# Shaping a nanobody against an archaeal ArsR regulator

A phenylalanine near the start of the chain marks this mostly helical site on an archaeal ArsR family transcriptional regulator. All structures and binding effects here come from computation, not experiment.

Target sequence: MRDLVSTFGRSPRVLVLDFLLNNSTIDYCKSDIAARTGISRATLELFWNELIKTNIITRTRKIGRAEMYKLNKELPLVQKLMKLTNKKGDKK

Starting nanobody: QVQLQESGGGLVQPGGSLRLSCAASGLSISYSLMSWYRQAPGKERELVATTNGSGSSTQYADSVKGRFTISRDNAKNTVSLQMNSLKPEDTAVYYCNLLKFTRYGLREYWGQGTQVTVSS

In silico complex, binder last:
Amino acid sequence: MRDLVSTFGRSPRVLVLDFLLNNSTIDYCKSDIAARTGISRATLELFWNELIKTNIITRTRKIGRAEMYKLNKELPLVQKLMKLTNKKGDKK
Amino acid sequence: QVQLQESGGGLVQPGGSLRLSCAASGLSISYSLMSWYRQAPGKERELVATTNGSGSSTQYADSVKGRFTISRDNAKNTVSLQMNSLKPEDTAVYYCNLLKFTRYGLREYWGQGTQVTVSS
């Protein structure tokens, strides 16, 4: 399990990325990401488009009107984060 | 403007020691992932060592484990690499790397590099 908060501090961007890194196999809609991270929908809107434009998250499918997203594990910066922030005990 | 400046490189004999330092300006290194990379001629840049925001967790390339120690001083805004028992294979340009969440998102910064040459 990764702990981005201990490395990067507690901020909305870090909370969202920390959640996505620890839940990388499942997609979520925007509202679920806000709920699961404990930040308001309004706060998430402040940087949502940044996450998409930088390819940190990718759209996977559409369920009804909800667009589903997950972490882009193919992005080199995301791969670097996963490698460098991995908790030592998790690799054994 | 964020700048990382490495220092402490030089020429050293096999078995010797060097201490590299990386000073950051324009940005606090608190709550950042700090790393040292190196690149030898004709080779890809490789990770040498990394440390989390507090310095409580460190990782090393297998080739340097037991010989190199990364440390950080958040109050002085510096990260260091103590390199002991140096070998010719350690000859490379060493780069400081900073990864941090800013108000502009996740940002990565590189230093200009410092040359380490291990030769008799």
């Amino acid at each position: 399990m990764r702990d981005l908060v201990s490395t990067f501090g507690r901020s909305p961007r870090v909370l969202v990325l920390d959640f996505l890194l620890n839940n990388s196999t499942i997609d979520y809609c925007k509202s679920d990401i806000a709920a699961r991270t404990g930040i308001s929908r309004a706060t998430l809107e402040l940087f949502w488009n940044e996450l998409i434009k930088t390819n940190i998250i990718t759209r996977t499918r559409k369920i009804g009107r909800a667009e589903m997203y997950k972490l882009n594990k193919e992005l080199p910066l995301v791969q670097k984060l996963m490698k460098l922030t991995n908790k030592k005990g998790d690799k054994k | 403007q964020v700048q990382l400046q490495e220092s402490g490189g030089g020429l050293v004999q096999p078995g010797g020691s060097l201490r590299l330092s990386c000073a950051a300006s324009g940005l606090s290194i608190s709550y950042s992932l700090m790393s040292w990379y190196r690149q030898a001629p004709g080779k890809e840049r490789e990770l040498v060592a990394t440390t989390n925001g507090s310095g409580s967790s460190t990782q090393y390339a297998d080739s340097v484990k037991g010989r190199f120690t990364i440390s950080r001083d958040n109050a002085k805004n510096t990260v260091s690499l103590q390199m002991n028992s140096l070998k010719p294979e350690d000859t490379a340009v060493y780069y400081c790397n900073l990864l941090k969440f800013t108000r502009y998102g996740l940002r990565e910064y590189w230093g200009q590099g410092t040359q380490v040459t291990v030769s008799s």

Numbering runs sequentially along each chain, not by an antibody scheme. Every swap is made in the binder, starting from the current lead, the best design so far.

## Around the target's Phe8 and Leu84

What happens with Tyr31 to Arg in CDR1, plus Leu99 to Lys and Arg103 to Trp in CDR3? On the target, Tyr31 rests against Phe8 and Gly9, Leu99 meets Phe8 and Leu81, and the Arg103 backbone hydrogen-bonds to Arg13.

The mutant ranks far lower, and no reliable binding pose emerges. Burying a charge at position 99 is a plausible cause, though the swaps are entangled.

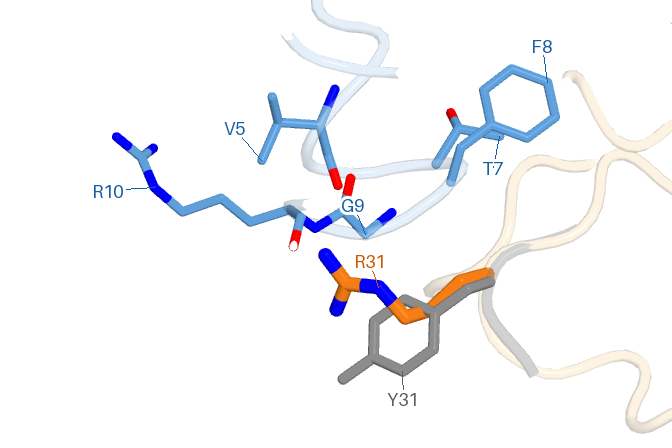
Tyr31 (gray) to Arg (orange), overlaid on the earlier pose, with target Phe8 and Gly9 in blue. These views use one predicted model apiece and draw its polar contacts as dashes; only those that persist from model to model count as bonds in the text.

How do Ser35 to Phe, Leu99 to Met and Lys100 to Ala fare together? Ser35 grazes target Leu84, Lys100 grazes target Phe8, and Leu99 lies against Phe8 and Leu81.

The ranking hardly moves. Phe35 meets target Lys80 and Leu84, and Met99 adds Leu77 and Lys80. Losses may cancel these gains: binder Leu47 and Thr50 leave Leu84, and Ser32 loses its backbone hydrogen bond to target Thr7.

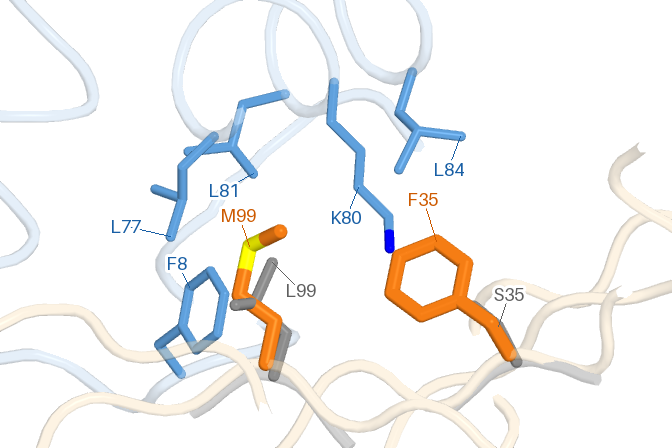
Leu99 to Met and Ser35 to Phe, with target Phe8, Lys80 and Leu84.

What of Gly53 to Tyr and Gln59 to Phe in CDR2, with Glu108 to Trp in CDR3? Gly53 skims target Ser6 and Thr7, Gln59 hydrogen-bonds to the target's Leu84 backbone, and Glu108 forms a salt bridge with target Lys80.

This is a far poorer predicted binder, with no dependable placement. Losing the polar links or crowding position 53 could be responsible.

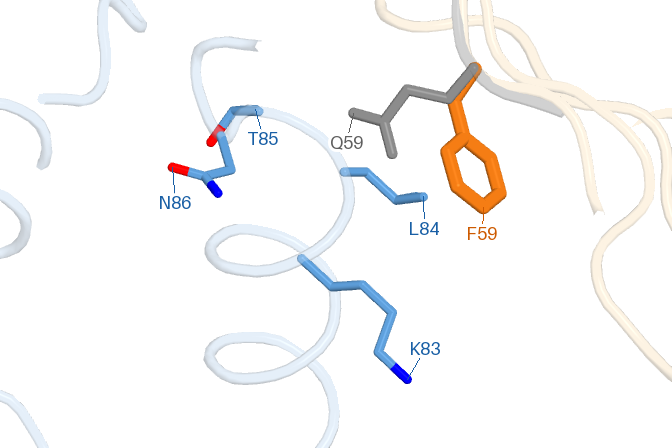
Gln59 to Phe, overlaid on the earlier pose beside target Leu84 and Thr85.

## Glu50 and the Thr7 side of the target

Gly105 in CDR3 lightly brushes target Arg13 and Glu50. What does Gly105 to Arg do?

The swap is computed to be unfavorable. Arginine only grazes Glu50 and forms no salt bridge, perhaps because Arg13 repels it.

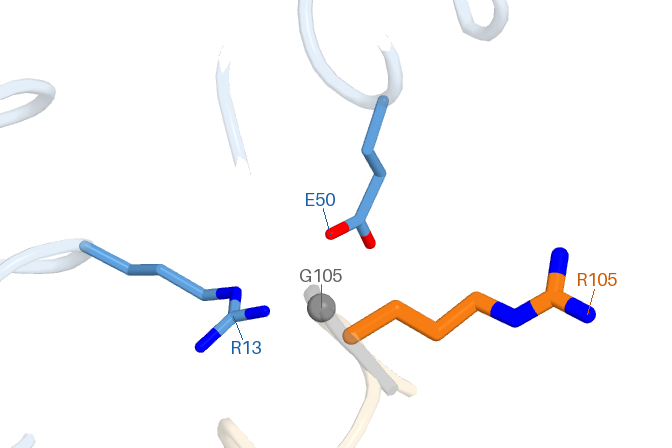
Gly105 to Arg, near target Arg13 and Glu50.

Asn52 in CDR2 sits against target Thr7. How does Asn52 to Ser compare?

Predicted binding is about the same. Serine scarcely reaches Thr7, and binder Ser32 loses its backbone bond there, suggesting that neither contact is decisive.

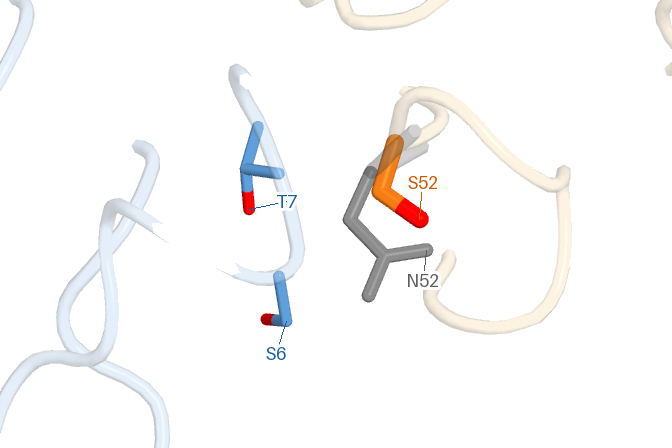
Asn52 to Ser, beside target Ser6 and Thr7.

What follows from Ser35 to Gly, removing a side chain that just reaches target Leu84?

The mutant ranks about level. Glycine makes no lasting contact, so serine probably contributes little.

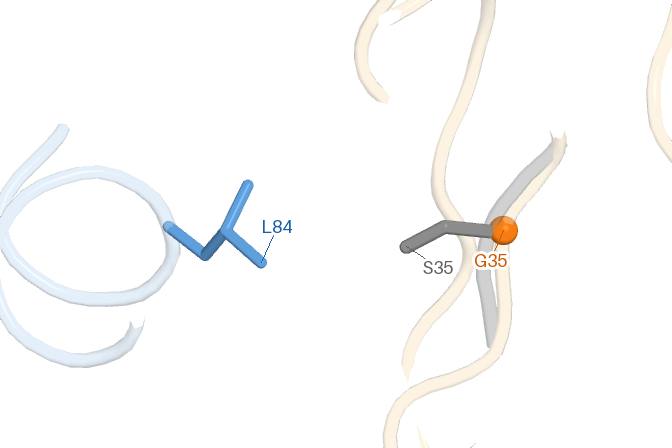
Ser35 to Gly, with target Leu84.

Tyr31 lies over target Phe8 and Gly9. What is the effect of Tyr31 to Lys?

The swap is computed to be roughly neutral. Lysine keeps both contacts, its long hydrocarbon stem presumably standing in for the ring.

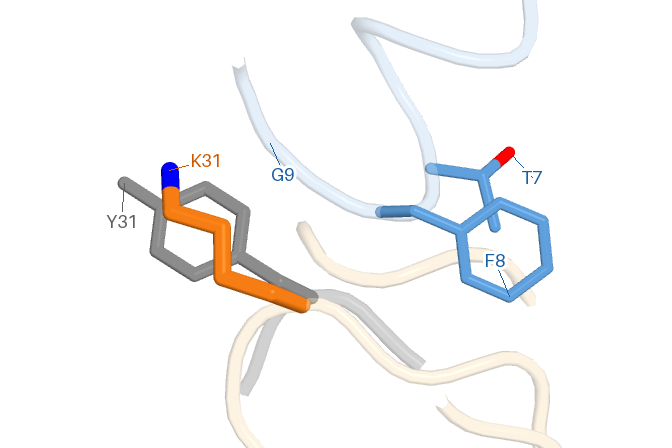
Tyr31 to Lys, beside target Phe8 and Gly9.

Where do Leu33 to Thr, Ser35 to Thr and Arg103 to Ile leave the design? Leu33 in CDR1 touches target Thr7, Phe8 and Leu84, Ser35 skims Leu84, and the Arg103 backbone bonds to target Arg13.

The modelled interface deteriorates sharply, leaving the pose uncertain. Small, polar threonine may cover the hydrophobic patch at position 33 poorly, but that swap is not isolated.

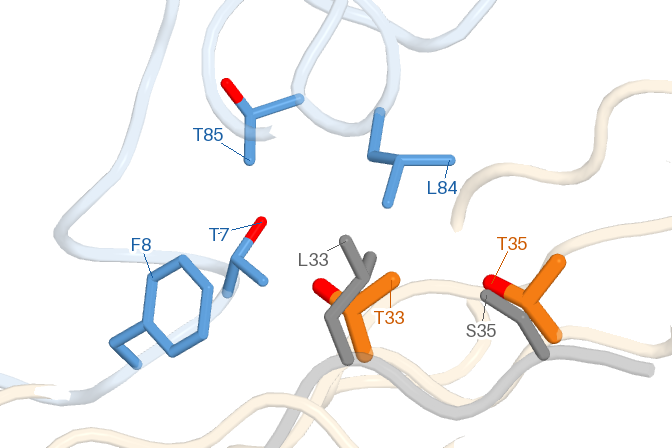
Leu33 to Thr and Ser35 to Thr, with target Thr7, Phe8 and Leu84.

## CDR2 and its surroundings

How does Asn52 to Arg, lengthening the side chain that rests on target Thr7, turn out?

It is predicted to strengthen binding, and the mutant becomes the current lead. Arg52 keeps Thr7, reaches target Thr85 and hydrogen-bonds to the Leu84 backbone, while binder Gln59 shifts its bond to the target's Asn86 backbone. Arginine likely offers a reach that asparagine and serine lack.

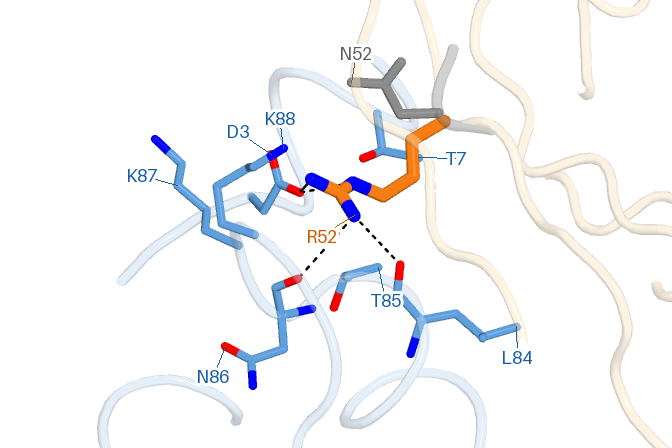
Asn52 to Arg, among target Thr7, Leu84, Thr85 and Asn86.

What about Tyr31 to Lys, Arg52 to Asn and Tyr104 to Ile? Tyr31 covers target Phe8 and Gly9, Arg52 spans Thr7, Leu84 and Thr85, and Tyr104 in CDR3 grazes target Glu50.

The combination ranks lower. Lys31 and Ile104 preserve their predecessors' contacts, but Asn52 retains only Thr7, making the loss of arginine the likeliest cause.

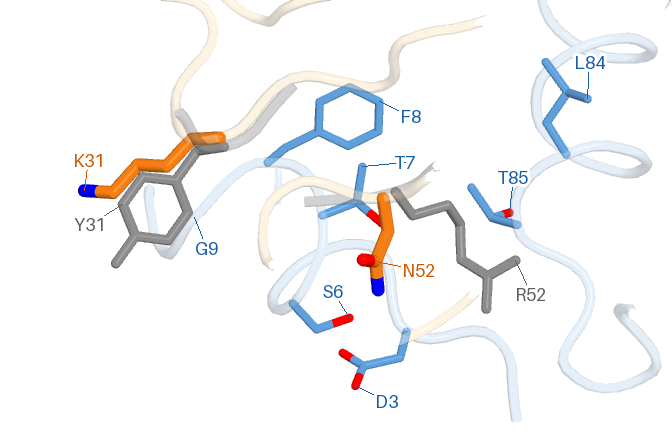
Arg52 to Asn and Tyr31 to Lys, with target Thr7, Phe8, Leu84 and Thr85.

Ser57 has no lasting contact with the target. What does Ser57 to Tyr change?

The ranking is essentially unchanged, so the swap is not kept. Tyrosine only brushes target Lys87 and Asp90. Binder Arg52 gains a hydrogen bond while Gln59 loses one, possibly an even trade.

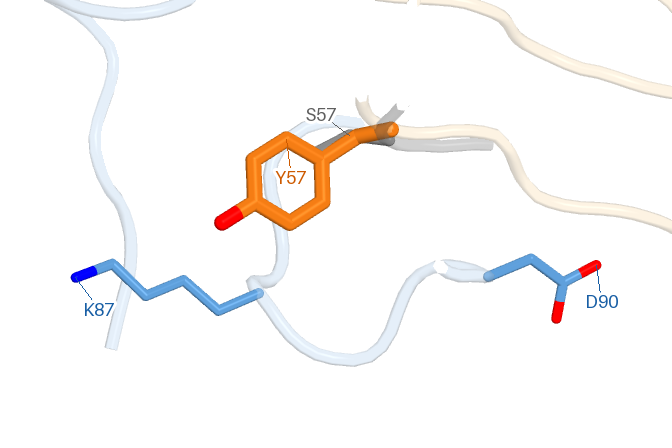
Ser57 to Tyr, near target Lys87 and Asp90.

## CDR3 and the target's Arg13

What comes of Gly105 to Leu, where glycine scarcely meets target Arg13 and Glu50?

The modelled interface improves, and Leu105 joins Arg52 in the current lead. Leucine nestles against target Arg13, Phe47, Glu50, Leu51 and Ile56. Given arginine's result here, this recess seems to favor nonpolar bulk rather than size alone.

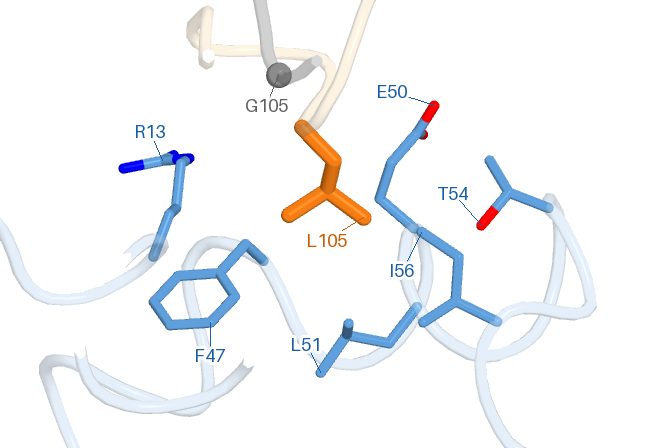
Gly105 to Leu, among target Arg13, Phe47, Glu50, Leu51 and Ile56.

How do Arg52 to Asn, Arg103 to Glu and Leu105 to Gly perform? In this lead, Arg52 rests on target Thr7, the Arg103 backbone bonds to target Arg13, and Leu105 fills the recess.

The mutant is a poorer predicted binder. Asn52 still meets Thr7, but Glu103 only skims Arg13 and Gly105 empties the recess. Undoing both earlier gains probably explains the drop.

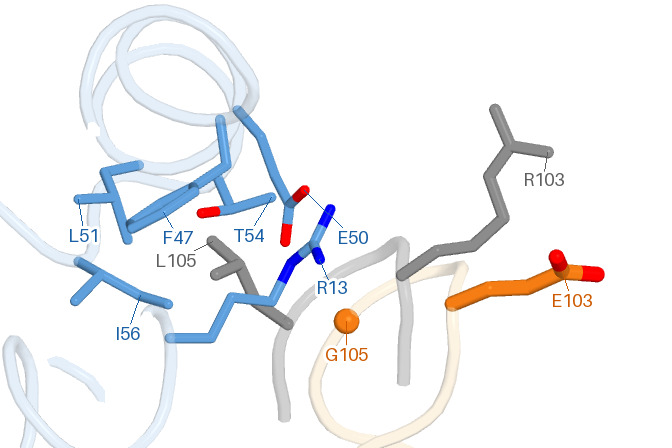
Leu105 to Gly and Arg103 to Glu, with target Arg13, Glu50 and Leu51.

And Arg103 to Glu alone, reversing the charge of the residue bonded to target Arg13?

Predicted binding holds steady, and the lead stays. The hydrogen bond survives, presumably because it uses the binder's backbone.

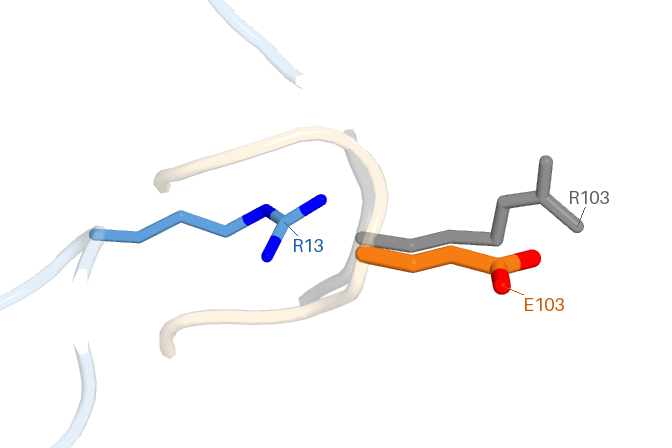
Arg103 to Glu, beside target Arg13.

Leu106 lies against target Phe8, Leu77 and Leu81. How does Leu106 to Lys fare?

It is predicted to weaken binding greatly, and no convincing pose remains. These hydrophobic neighbors likely cannot compensate for stripping water from a charged amine.

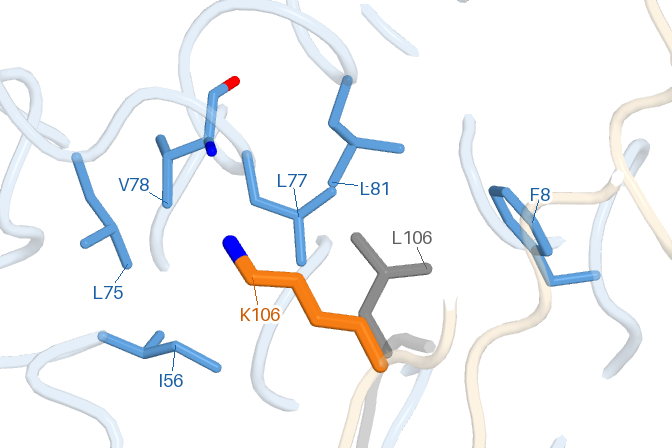
Leu106 to Lys, overlaid on the earlier pose among target Phe8, Leu77 and Leu81.

Thr102 makes only glancing contact with target Arg13. What does Thr102 to Gln do?

The mutant ranks far lower. Gln102 has no stable target contact, and binder Leu105 loses its packing against target Arg13, Phe47 and Leu51. Threonine may therefore support the loop shape that seats Leu105.

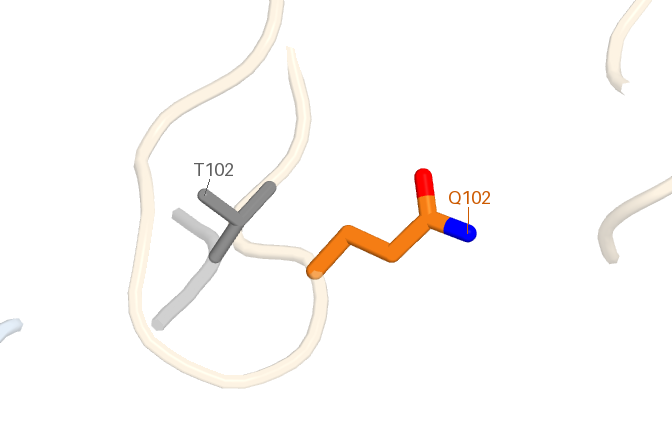
Thr102 to Gln, with no target residue close enough to draw.

## CDR1 and the neighboring loops

What results from Ser32 to Tyr, Thr102 to Asp and Leu106 to Ile? On the target, Ser32 brushes Thr7 and Phe8, Thr102 grazes Arg13, and Leu106 meets Phe8, Leu77 and Leu81.

The set is computed to be strongly unfavorable, and the binder cannot be placed reliably. Losing Thr102 is a reasonable suspect, although crowding at position 32 or altered branching at 106 could contribute.

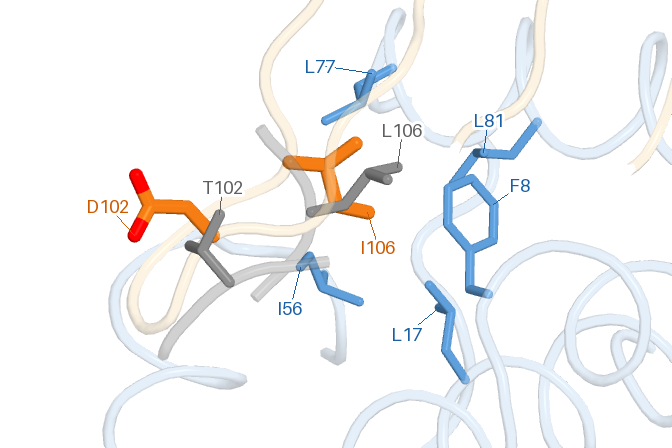
Leu106 to Ile and Thr102 to Asp, with target Phe8, Leu77 and Leu81.

How do Tyr31 to Lys, Leu33 to Ile and Ser57 to Tyr behave together? Tyr31 touches target Phe8 and Gly9, Leu33 touches Thr7, Phe8 and Leu84, and Ser57 has no steady partner.

The mutant ranks higher and becomes the current lead. Lys31 and Ile33 keep the same partners, while Tyr57 lies against target Lys91. Binder Ser56 and Thr58 form backbone-to-backbone hydrogen bonds with target Lys92 and Asp90, respectively. This grip on the tail may outweigh Arg52 leaving target Thr7 and Leu105 leaving target Phe47. No single swap earns the credit: Lys31 and Tyr57 are each neutral alone in earlier leads, and Ile33 is never tested separately.

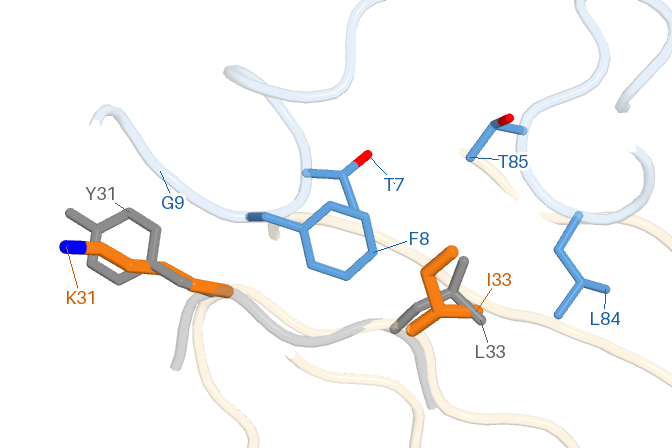
Leu33 to Ile and Tyr31 to Lys, with target Thr7, Phe8, Gly9 and Leu84.

## The whole interface

That mutant is the best overall and a far better predicted binder than the start. It carries Tyr31 to Lys, Leu33 to Ile, Asn52 to Arg, Ser57 to Tyr and Gly105 to Leu.

Final sequence: QVQLQESGGGLVQPGGSLRLSCAASGLSISKSIMSWYRQAPGKERELVATTRGSGSYTQYADSVKGRFTISRDNAKNTVSLQMNSLKPEDTAVYYCNLLKFTRYLLREYWGQGTQVTVSS

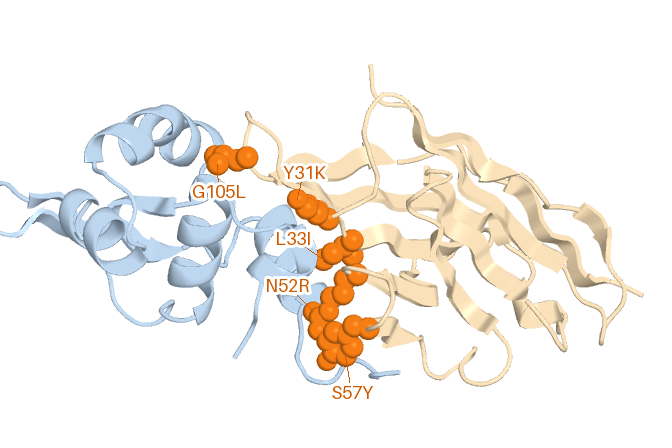
The final complex, with the target pale blue, the binder pale orange and the changed side chains as orange spheres.

The predictions favor hydrophobic side chains at binder positions 33, 99, 101 and 106, together covering target Phe8, Val14, Leu17, Leu77, Leu81 and Leu84. They also favor leucine at 105, in the recess by target Leu51 and Ile56, with threonine retained at 102.

Around this core, the favored design has a long hydrogen-bond donor at 52, reaching the target backbone at Thr85. It pairs the CDR2 backbone around Tyr57 with the target's tail and keeps the salt bridge from Glu108 to target Lys80.

Position 31 tolerates lysine, 35 glycine and 103 glutamate. The predictions argue against positive charge at 105 or 106 and against glutamine at 102. Less certainly, since the evidence comes from combined swaps, they discourage polar residues at 33 or 99 and bulky aromatics at 53, 59 and 108.